The binder covers a mixed surface on a LexA repressor DNA-binding domain-containing protein from Sphingomonadaceae: an exposed strand edge, a neighbouring aromatic patch, and helices and loops rich in arginine. The starting design is an acidic, 63-residue minibinder. All structures and binding effects described here are computed by a model, and none is an experimental measurement.

Target sequence, possibly a single domain of the protein: MMQALKPEQLISWAQRARPGEDVAYFTGDRPSEALRSVVRDLSAQGLVVPTTKRAGAGFRFIAQRLEAPRPSQLHARARVNPGQFRQSSDHAKRVGGAVLRLLSRAANRGQTCPTNTELARALGLKDAVAASYRVRRLVREGKIRVEEPSPTERRVVTIVATGKSTVRGAL

Starting binder: QLSLEDVLDEFDLWDVFEDHVDFEEGEQDFEAVKVRDGDERVLEFTIIDKDSGRPVMRLEIEL

A model of the two together, with the target as the first chain:
Amino acid sequence: MMQALKPEQLISWAQRARPGEDVAYFTGDRPSEALRSVVRDLSAQGLVVPTTKRAGAGFRFIAQRLEAPRPSQLHARARVNPGQFRQSSDHAKRVGGAVLRLLSRAANRGQTCPTNTELARALGLKDAVAASYRVRRLVREGKIRVEEPSPTERRVVTIVATGKSTVRGAL
Amino acid sequence: QLSLEDVLDEFDLWDVFEDHVDFEEGEQDFEAVKVRDGDERVLEFTIIDKDSGRPVMRLEIEL
């Protein structure tokens, strides 16, 4: 049962829609790669903004037509200087590995999981947000799993390669 | 206030964000802005690209 627009239907809609109009392009857990690619392209052009409505266990994915941006408001995703971008990417990869090592040590030693603030401090990161992105990347890469027992307890991290987990603890 | 990480973690929306916003680094130039709430049962956020000022994603979450 299809609950999705075809990619070409979404493109055609975006070209004809007036600012402020929206369309649901997918209902379910995850749109196809083709749909996601179209939405990213339209969003990069400034024509739509993806809107995700979470209700219960499922999602409704919507594209909302935007007014065309003025040139001064339009940036393609900001490009850093090539050397600067490469340095940042290399730094991020080294920091990602360091995060995994710290989480693995905590799991191996039967310790509680470091918070994002503690990870940032230990690794000299800018703030907890920087640590959070690294942890989420490790989850996406399948290197760890994260569980949150309750709002007042530390998360529990399981290292996929070893099967070992950090222990529960209070924040 | 709420950070982008706090919003995405709170509502388990990291996969959705990553599917629609292209990024590979942990350092991001985005911020989450809570949209004026006309219904206390629904939270609305707009994620803004700080360099361009443009919205890259909107989120509506029924509480």

At the outset, the binder's third strand pairs with the target backbone at Pro50, Thr52 and Arg54. Its second helix lies against target Phe59 and Phe61, with Asp19 of that helix forming salt bridges to target Arg30 and Arg36. Edits always refer to the binder.

### Trial 1: W14M/H20Y/E25P

W14M/H20Y/E25P is predicted to improve binding over the starting design and becomes the current lead. In the second helix, binder Tyr20 keeps the histidine's hydrogen bond to target Tyr25 and its contacts with Val39, Pro50 and Phe61, while the larger ring also reaches Arg36. Binder Met14 retains target Tyr133 but releases Arg136. In the following loop, Pro25 rests against target Tyr133 and Arg134, where the glutamate made only glancing contacts. The binder repositions, with its Asp15 and Glu18 now pairing with target Arg137 and Glu18 leaving Arg140. Better nonpolar packing is a plausible cause, though no single edit can be credited.

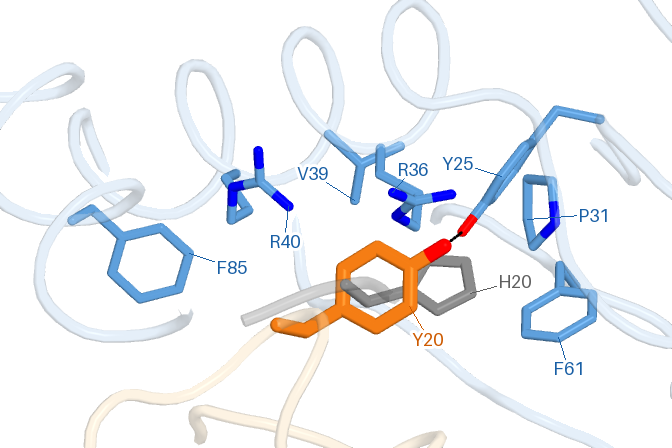
H20Y near target Tyr25, Arg36, Val39 and Phe61, with the old side chain gray, the new one orange and target residues blue. Here and below, any dashes link polar atoms that lie close in one sampled model; the text counts only contacts that most of the models share.

### Trial 2: D15E/F23Y

With D15E/F23Y the modelled interface improves, and both edits join the current lead. The contacts do not readily explain the gain. Binder Glu15, in the second helix, loses the salt bridge that aspartate made with target Arg137, and loop residue Tyr23 only brushes target Arg86 and Ser88, where phenylalanine had no lasting contact.

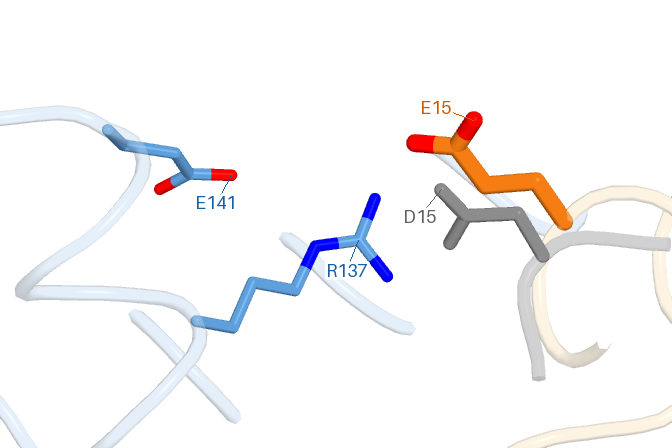
D15E with target Arg137 and Glu141.

### Trial 3: F11Y/V16I/I61V

F11Y/V16I/I61V scores far below the current lead. Position 11, in the binder's first helix, loses its backbone hydrogen bond to target Arg54. Binder Ile16, in the second helix, meets target Thr52, Phe59 and Phe61 just as valine did, and strand position 61 remains marginal. Binder Glu62 comes away from target Ala55. The extra carbon at position 16 may crowd a snug site and disturb the nearby strand pairing.

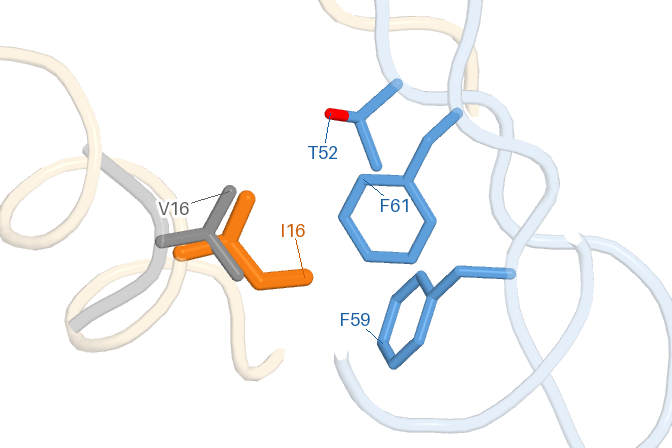
V16I with target Thr52, Phe59 and Phe61.

### Trial 4: V16I/F30Y/L43R

V16I/F30Y/L43R is a much poorer predicted binder than the current lead. Here binder Ile16 keeps only target Phe61, binder Tyr20 loses that same ring, and Glu62 again leaves target Ala55. In the binder's first two strands, Tyr30 settles against target Arg77, while position 43 stays off the interface. Crowding at position 16 would fit, although added positive charge may also be unwelcome near so basic a target.

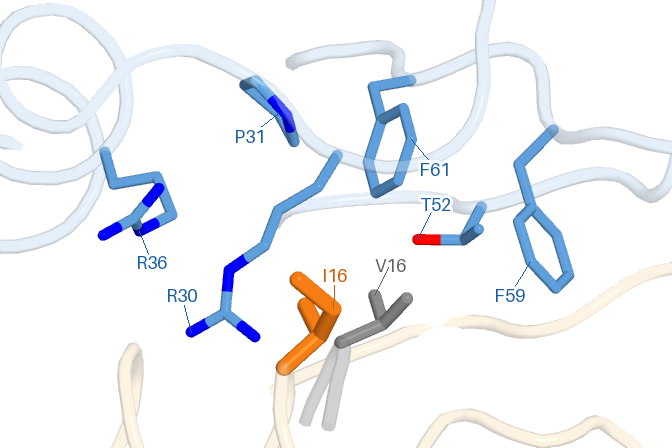
V16I with target Arg36, Thr52, Phe59 and Phe61.

### Trial 5: D12G/T46A

D12G/T46A is predicted to impair binding. The binder sits differently, but the contacts offer no clear reason: its position 12 skims target Phe59 before and after, and position 46 has no persistent partner. Glycine might loosen the link between the binder's helices, and alanine favors a strand less than threonine does.

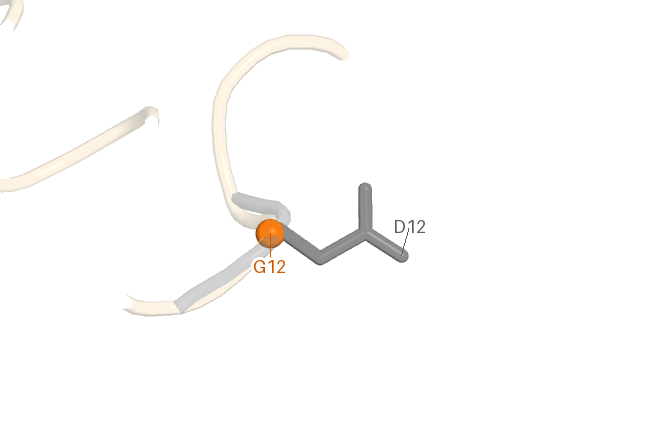
D12G, with the old binder laid onto the new pose and no target residue near enough to draw.

### Trial 6: F30Y/E40P/P55V

F30Y/E40P/P55V scores level with the current lead and is not retained. Binder Tyr30 gives up a faint contact with target Arg77, loop position 40 remains out of contact, and Val55 grazes target Val49 as the proline did. These peripheral positions appear tolerant, making F30Y an unlikely sole cause of the drop in trial 4.

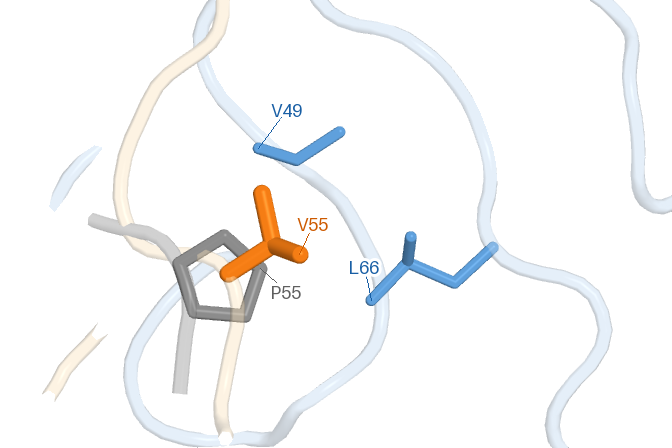
P55V with target Val49 and Leu66.

### Trial 7: F11M/D22E/F30L

The modelled interface deteriorates sharply with F11M/D22E/F30L. Binder loop residue Asp22 lay against target Phe85 and Arg86 and formed a salt bridge with the latter. Glutamate has the same charge but only brushes Ser89, suggesting that side-chain length matters here. Binder Met11 loses the backbone bond to target Arg54, Leu30 drifts from Arg77, and Glu62 leaves Ala55. New contacts with target Arg140 and Tyr133 do not compensate.

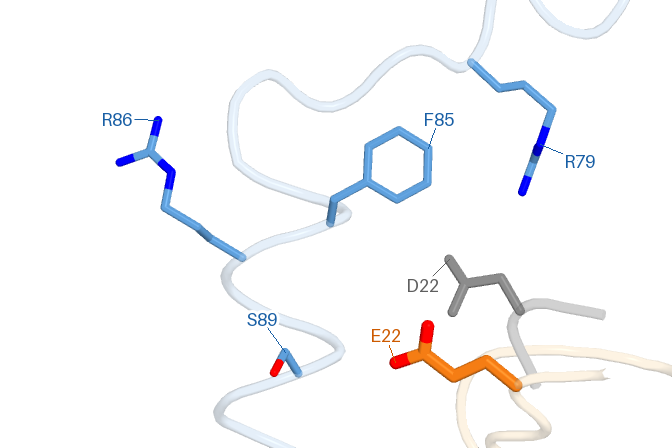
D22E with target Phe85, Arg86 and Ser89.

### Trial 8: E24R/E27L/R58M

E24R/E27L/R58M is predicted to impair binding severely. In the loop after the binder's second helix, Leu27 forfeits the glutamate's salt bridge to target Arg86, and Arg24 puts positive charge where an acid lay near target Arg86 and Arg134. On the third strand, Met58 preserves the backbone pairing and the contacts with target Val49 and Thr51, but lacks arginine's hydrogen bond to Gln64. The binder changes position, and both poorer charge matching and the missing bond could contribute.

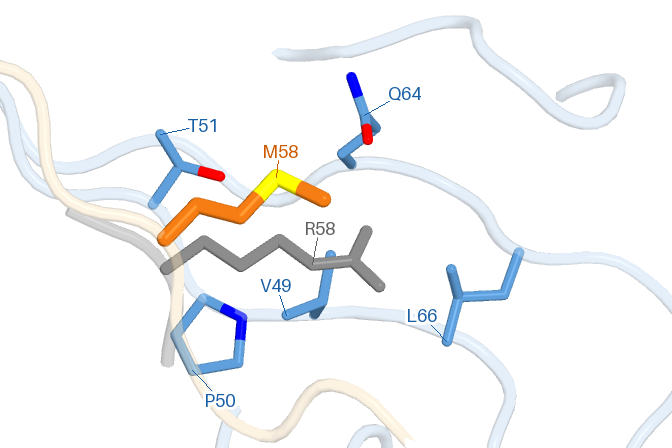
R58M with target Val49, Pro50, Thr51 and Gln64.

### Trial 9: F11Y/M14G/E62Q

F11Y/M14G/E62Q falls far below the current lead in predicted binding. Binder Gly14 has no side chain to lay against target Tyr133 and may also destabilize its helix. At the end of the third strand, Gln62 loses both the backbone pairing with target Arg54 and the contact with Ala55, while binder Tyr11 again lacks its bond to Arg54. In the altered pose, binder Pro55 gains target Leu66, apparently a poor exchange.

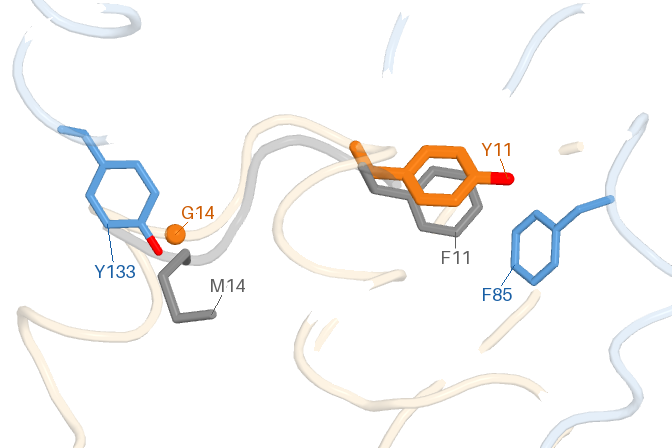
F11Y and M14G with target Phe85 and Tyr133, the old binder laid onto the new pose.

### Trial 10: D12G/V16I

D12G/V16I makes a much poorer predicted binder. Both edited positions keep their target partners, yet binder Phe11 loses its backbone bond to target Arg54 and Glu62 leaves Ala55, despite gains elsewhere at target Arg140 and Tyr133. D12G was part of a smaller decline in trial 5, which adds to the suspicion that Ile16 disturbs its surroundings.

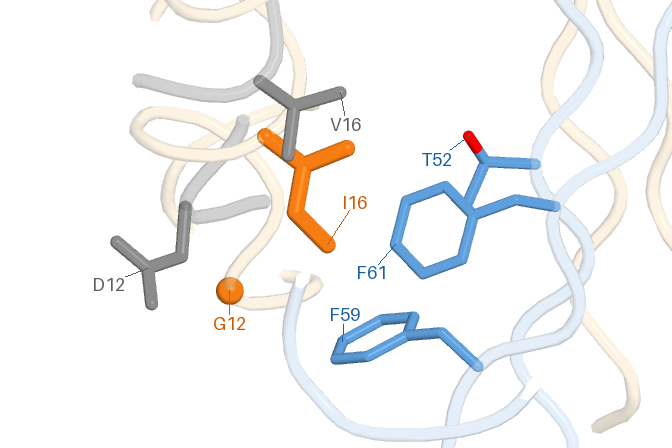
V16I and D12G with target Thr52, Phe59 and Phe61.

### Trial 11: Y20M/G26D/S52N

Y20M/G26D/S52N causes a large deterioration of the modelled interface. Binder Met20 retains only target Val39, losing the hydrogen bond to Tyr25 and the packing against Arg36, Pro50 and Phe61. A flexible thioether seems a poor substitute for a polar ring here. In the binder's loops, Asp26 lies loosely near target Gln84 and Asn52 gains firmer contact with Gln73. The binder moves, its Asp22 leaving target Phe85 and its Glu62 detaching from Arg54 and Ala55.

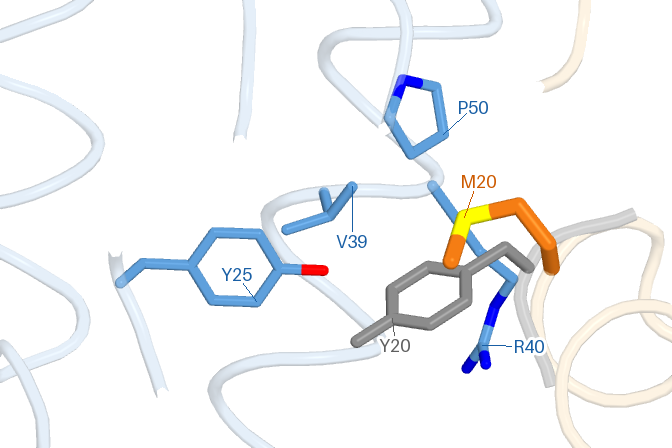
Y20M with target Tyr25, Val39, Arg40 and Pro50, the old binder laid onto the new pose.

### Trial 12: E5K/D22E/V56L

E5K/D22E/V56L scores well below the current lead, a large decline. As in trial 7, binder Glu22 fails to hold target Phe85 and Arg86, reinforcing the inference that the shorter acid fits better. Lys5 reverses a charge in the binder's first helix and loses a light contact with target Val129, while strand residue Leu56 stays peripheral. The binder is displaced, and its Glu62 again separates from target Arg54 and Ala55.

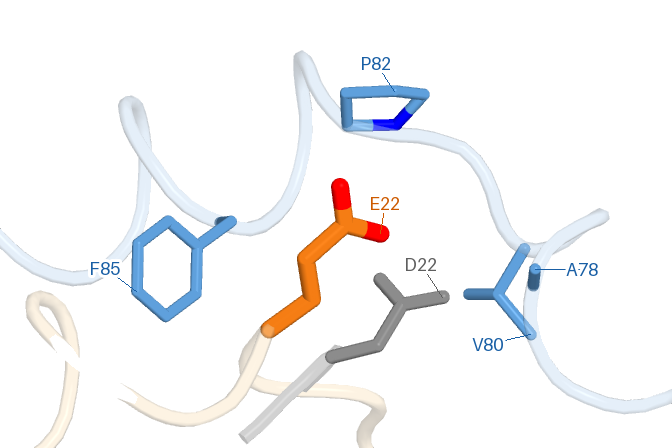
D22E with target Val80, Pro82 and Phe85, the old binder laid onto the new pose.

### Trial 13: V16I/I61V

V16I/I61V is predicted to impair binding greatly, so trial 3's decline did not require F11Y. Both positions keep their contacts, but the binder resettles, its Glu62 leaving target Ala55 while its Glu18 and Asp22 gain partners. Ile16 is the common element in several large declines, although it is never tested alone, and Val61 could contribute by altering the binder's own packing.

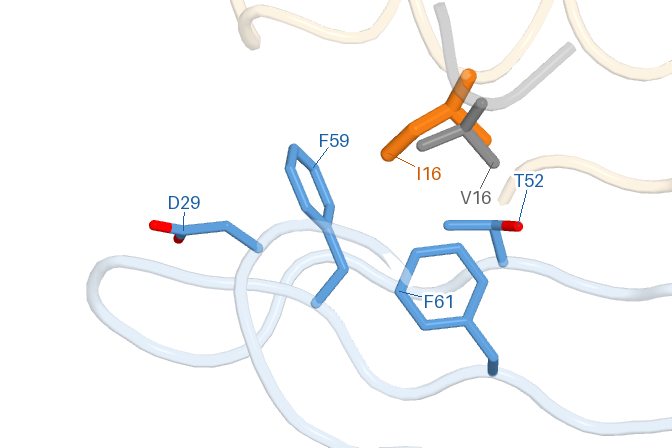
V16I with target Thr52, Phe59 and Phe61.

### Trial 14: Y20K/D29N/E62Q

Y20K/D29N/E62Q is a far poorer predicted binder, and the model cannot place it reliably. Only the earlier contacts can guide interpretation. Lysine replaces binder Tyr20 with a positive charge beside target Arg36, asparagine removes the charge that paired binder loop residue Asp29 with target Arg77, and glutamine neutralizes the strand end beside target Arg54. Each plausibly worsens the match to a basic surface.

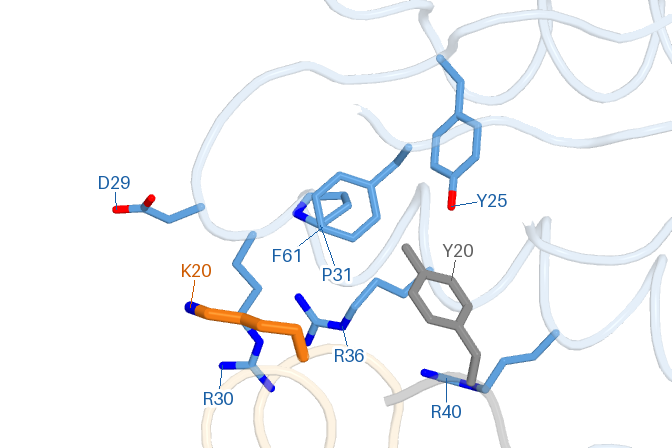
Y20K with target Tyr25, Arg30, Arg36 and Phe61, the variant laid onto the earlier design's pose.

### Trial 15: S3I/L13V/R58K

Predicted binding drops steeply with S3I/L13V/R58K, leaving no dependable binding arrangement. Binder Ser3 had no stable target contact, but Leu13 lay against target Phe59, and valine is shorter and less suited to a helix. Lysine at binder position 58 keeps the charge but may not reproduce arginine's hydrogen bond to target Gln64. Their separate effects are unresolved.

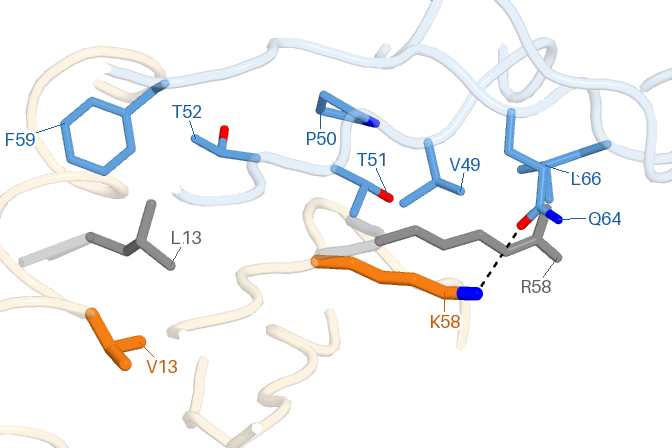
R58K and L13V with target Val49, Thr51, Phe59 and Gln64.

### Trial 16: G26V/E27R/L59I

G26V/E27R/L59I scores far below the current lead, and its position on the target is uncertain. Binder Arg27 replaces the salt-bridge partner of target Arg86 with a like charge, which probably repels it. Valine may restrict the loop at Gly26, while binder Leu59 had only slight contact with target Thr52. Together with trial 8, this suggests a preference for an acid at position 27.

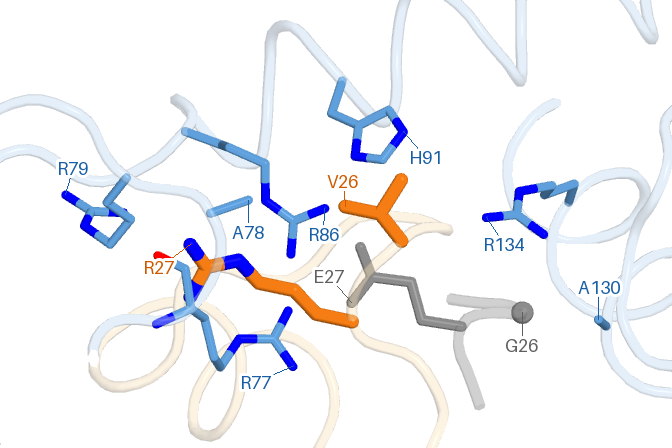
E27R and G26V with target Arg86, Ala130 and Arg134, the variant laid onto the earlier design's pose.

### Trial 17: M14V/F30Y/L59F

M14V/F30Y/L59F leaves predicted binding essentially unchanged, so the current lead stays. Binder Val14 still rests against target Tyr133, suggesting that a modest nonpolar side chain suffices. On the binder's strands, Phe59 presses more closely against target Thr52, and Tyr30 loses touch with Arg77. Further contacts with target Tyr133 and the backbone of Glu67 bring no net gain.

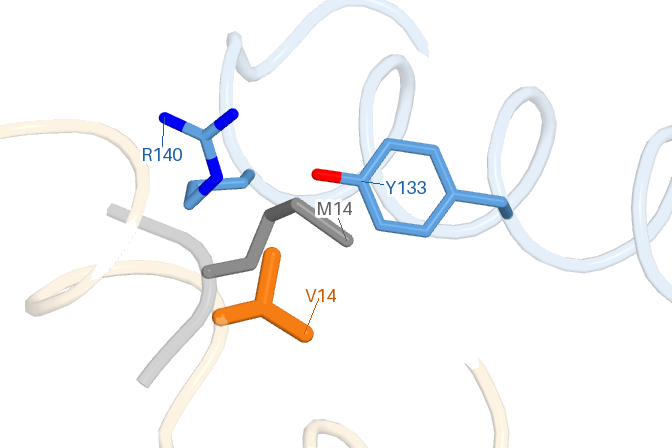
M14V with target Tyr133 and Arg140.

### The resulting design

The best design is that of trial 2, carrying W14M/D15E/H20Y/F23Y/E25P. It is a much better predicted binder than the starting design, and its interface is modelled with confidence.

Final binder: QLSLEDVLDEFDLMEVFEDYVDYEPGEQDFEAVKVRDGDERVLEFTIIDKDSGRPVMRLEIEL

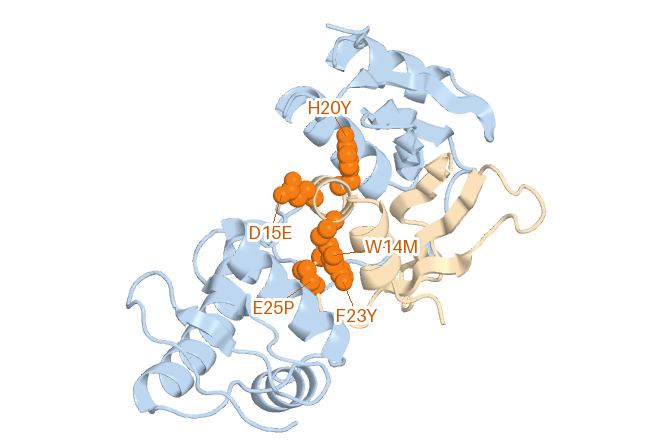
The final complex, with the target pale blue, the binder pale orange and side chains that differ from the start shown as orange spheres.

The predictions favor a binder that pairs along the target's strand edge through Arg58, Glu60 and Glu62, with Arg58 also reaching target Gln64, Glu60 pairing with Lys53, and the backbone of Phe11 bonding to Arg54. On the aromatic patch they favor binder Leu13 against target Phe59, a compact valine at position 16, and a polar ring at position 20, here tyrosine, that bonds to target Tyr25. Target Tyr133 suits nonpolar partners: methionine or valine at binder position 14, and proline at 25.

Around this core, the predictions favor acids facing the target's arginines: binder Asp9 at Arg136, Glu18 at Arg137, Asp19 at Arg30 and Arg36, Asp22 and Glu27 at Arg86, and Asp29 at Arg77. Because the edits came in groups, individual preferences remain inferences. The changes to avoid appear to be extra bulk at position 16, a longer acid at 22, glycine at 14, loss of the ring at 20, replacement of Phe11 or Arg58, and neutralizing or reversing the acids that face the target.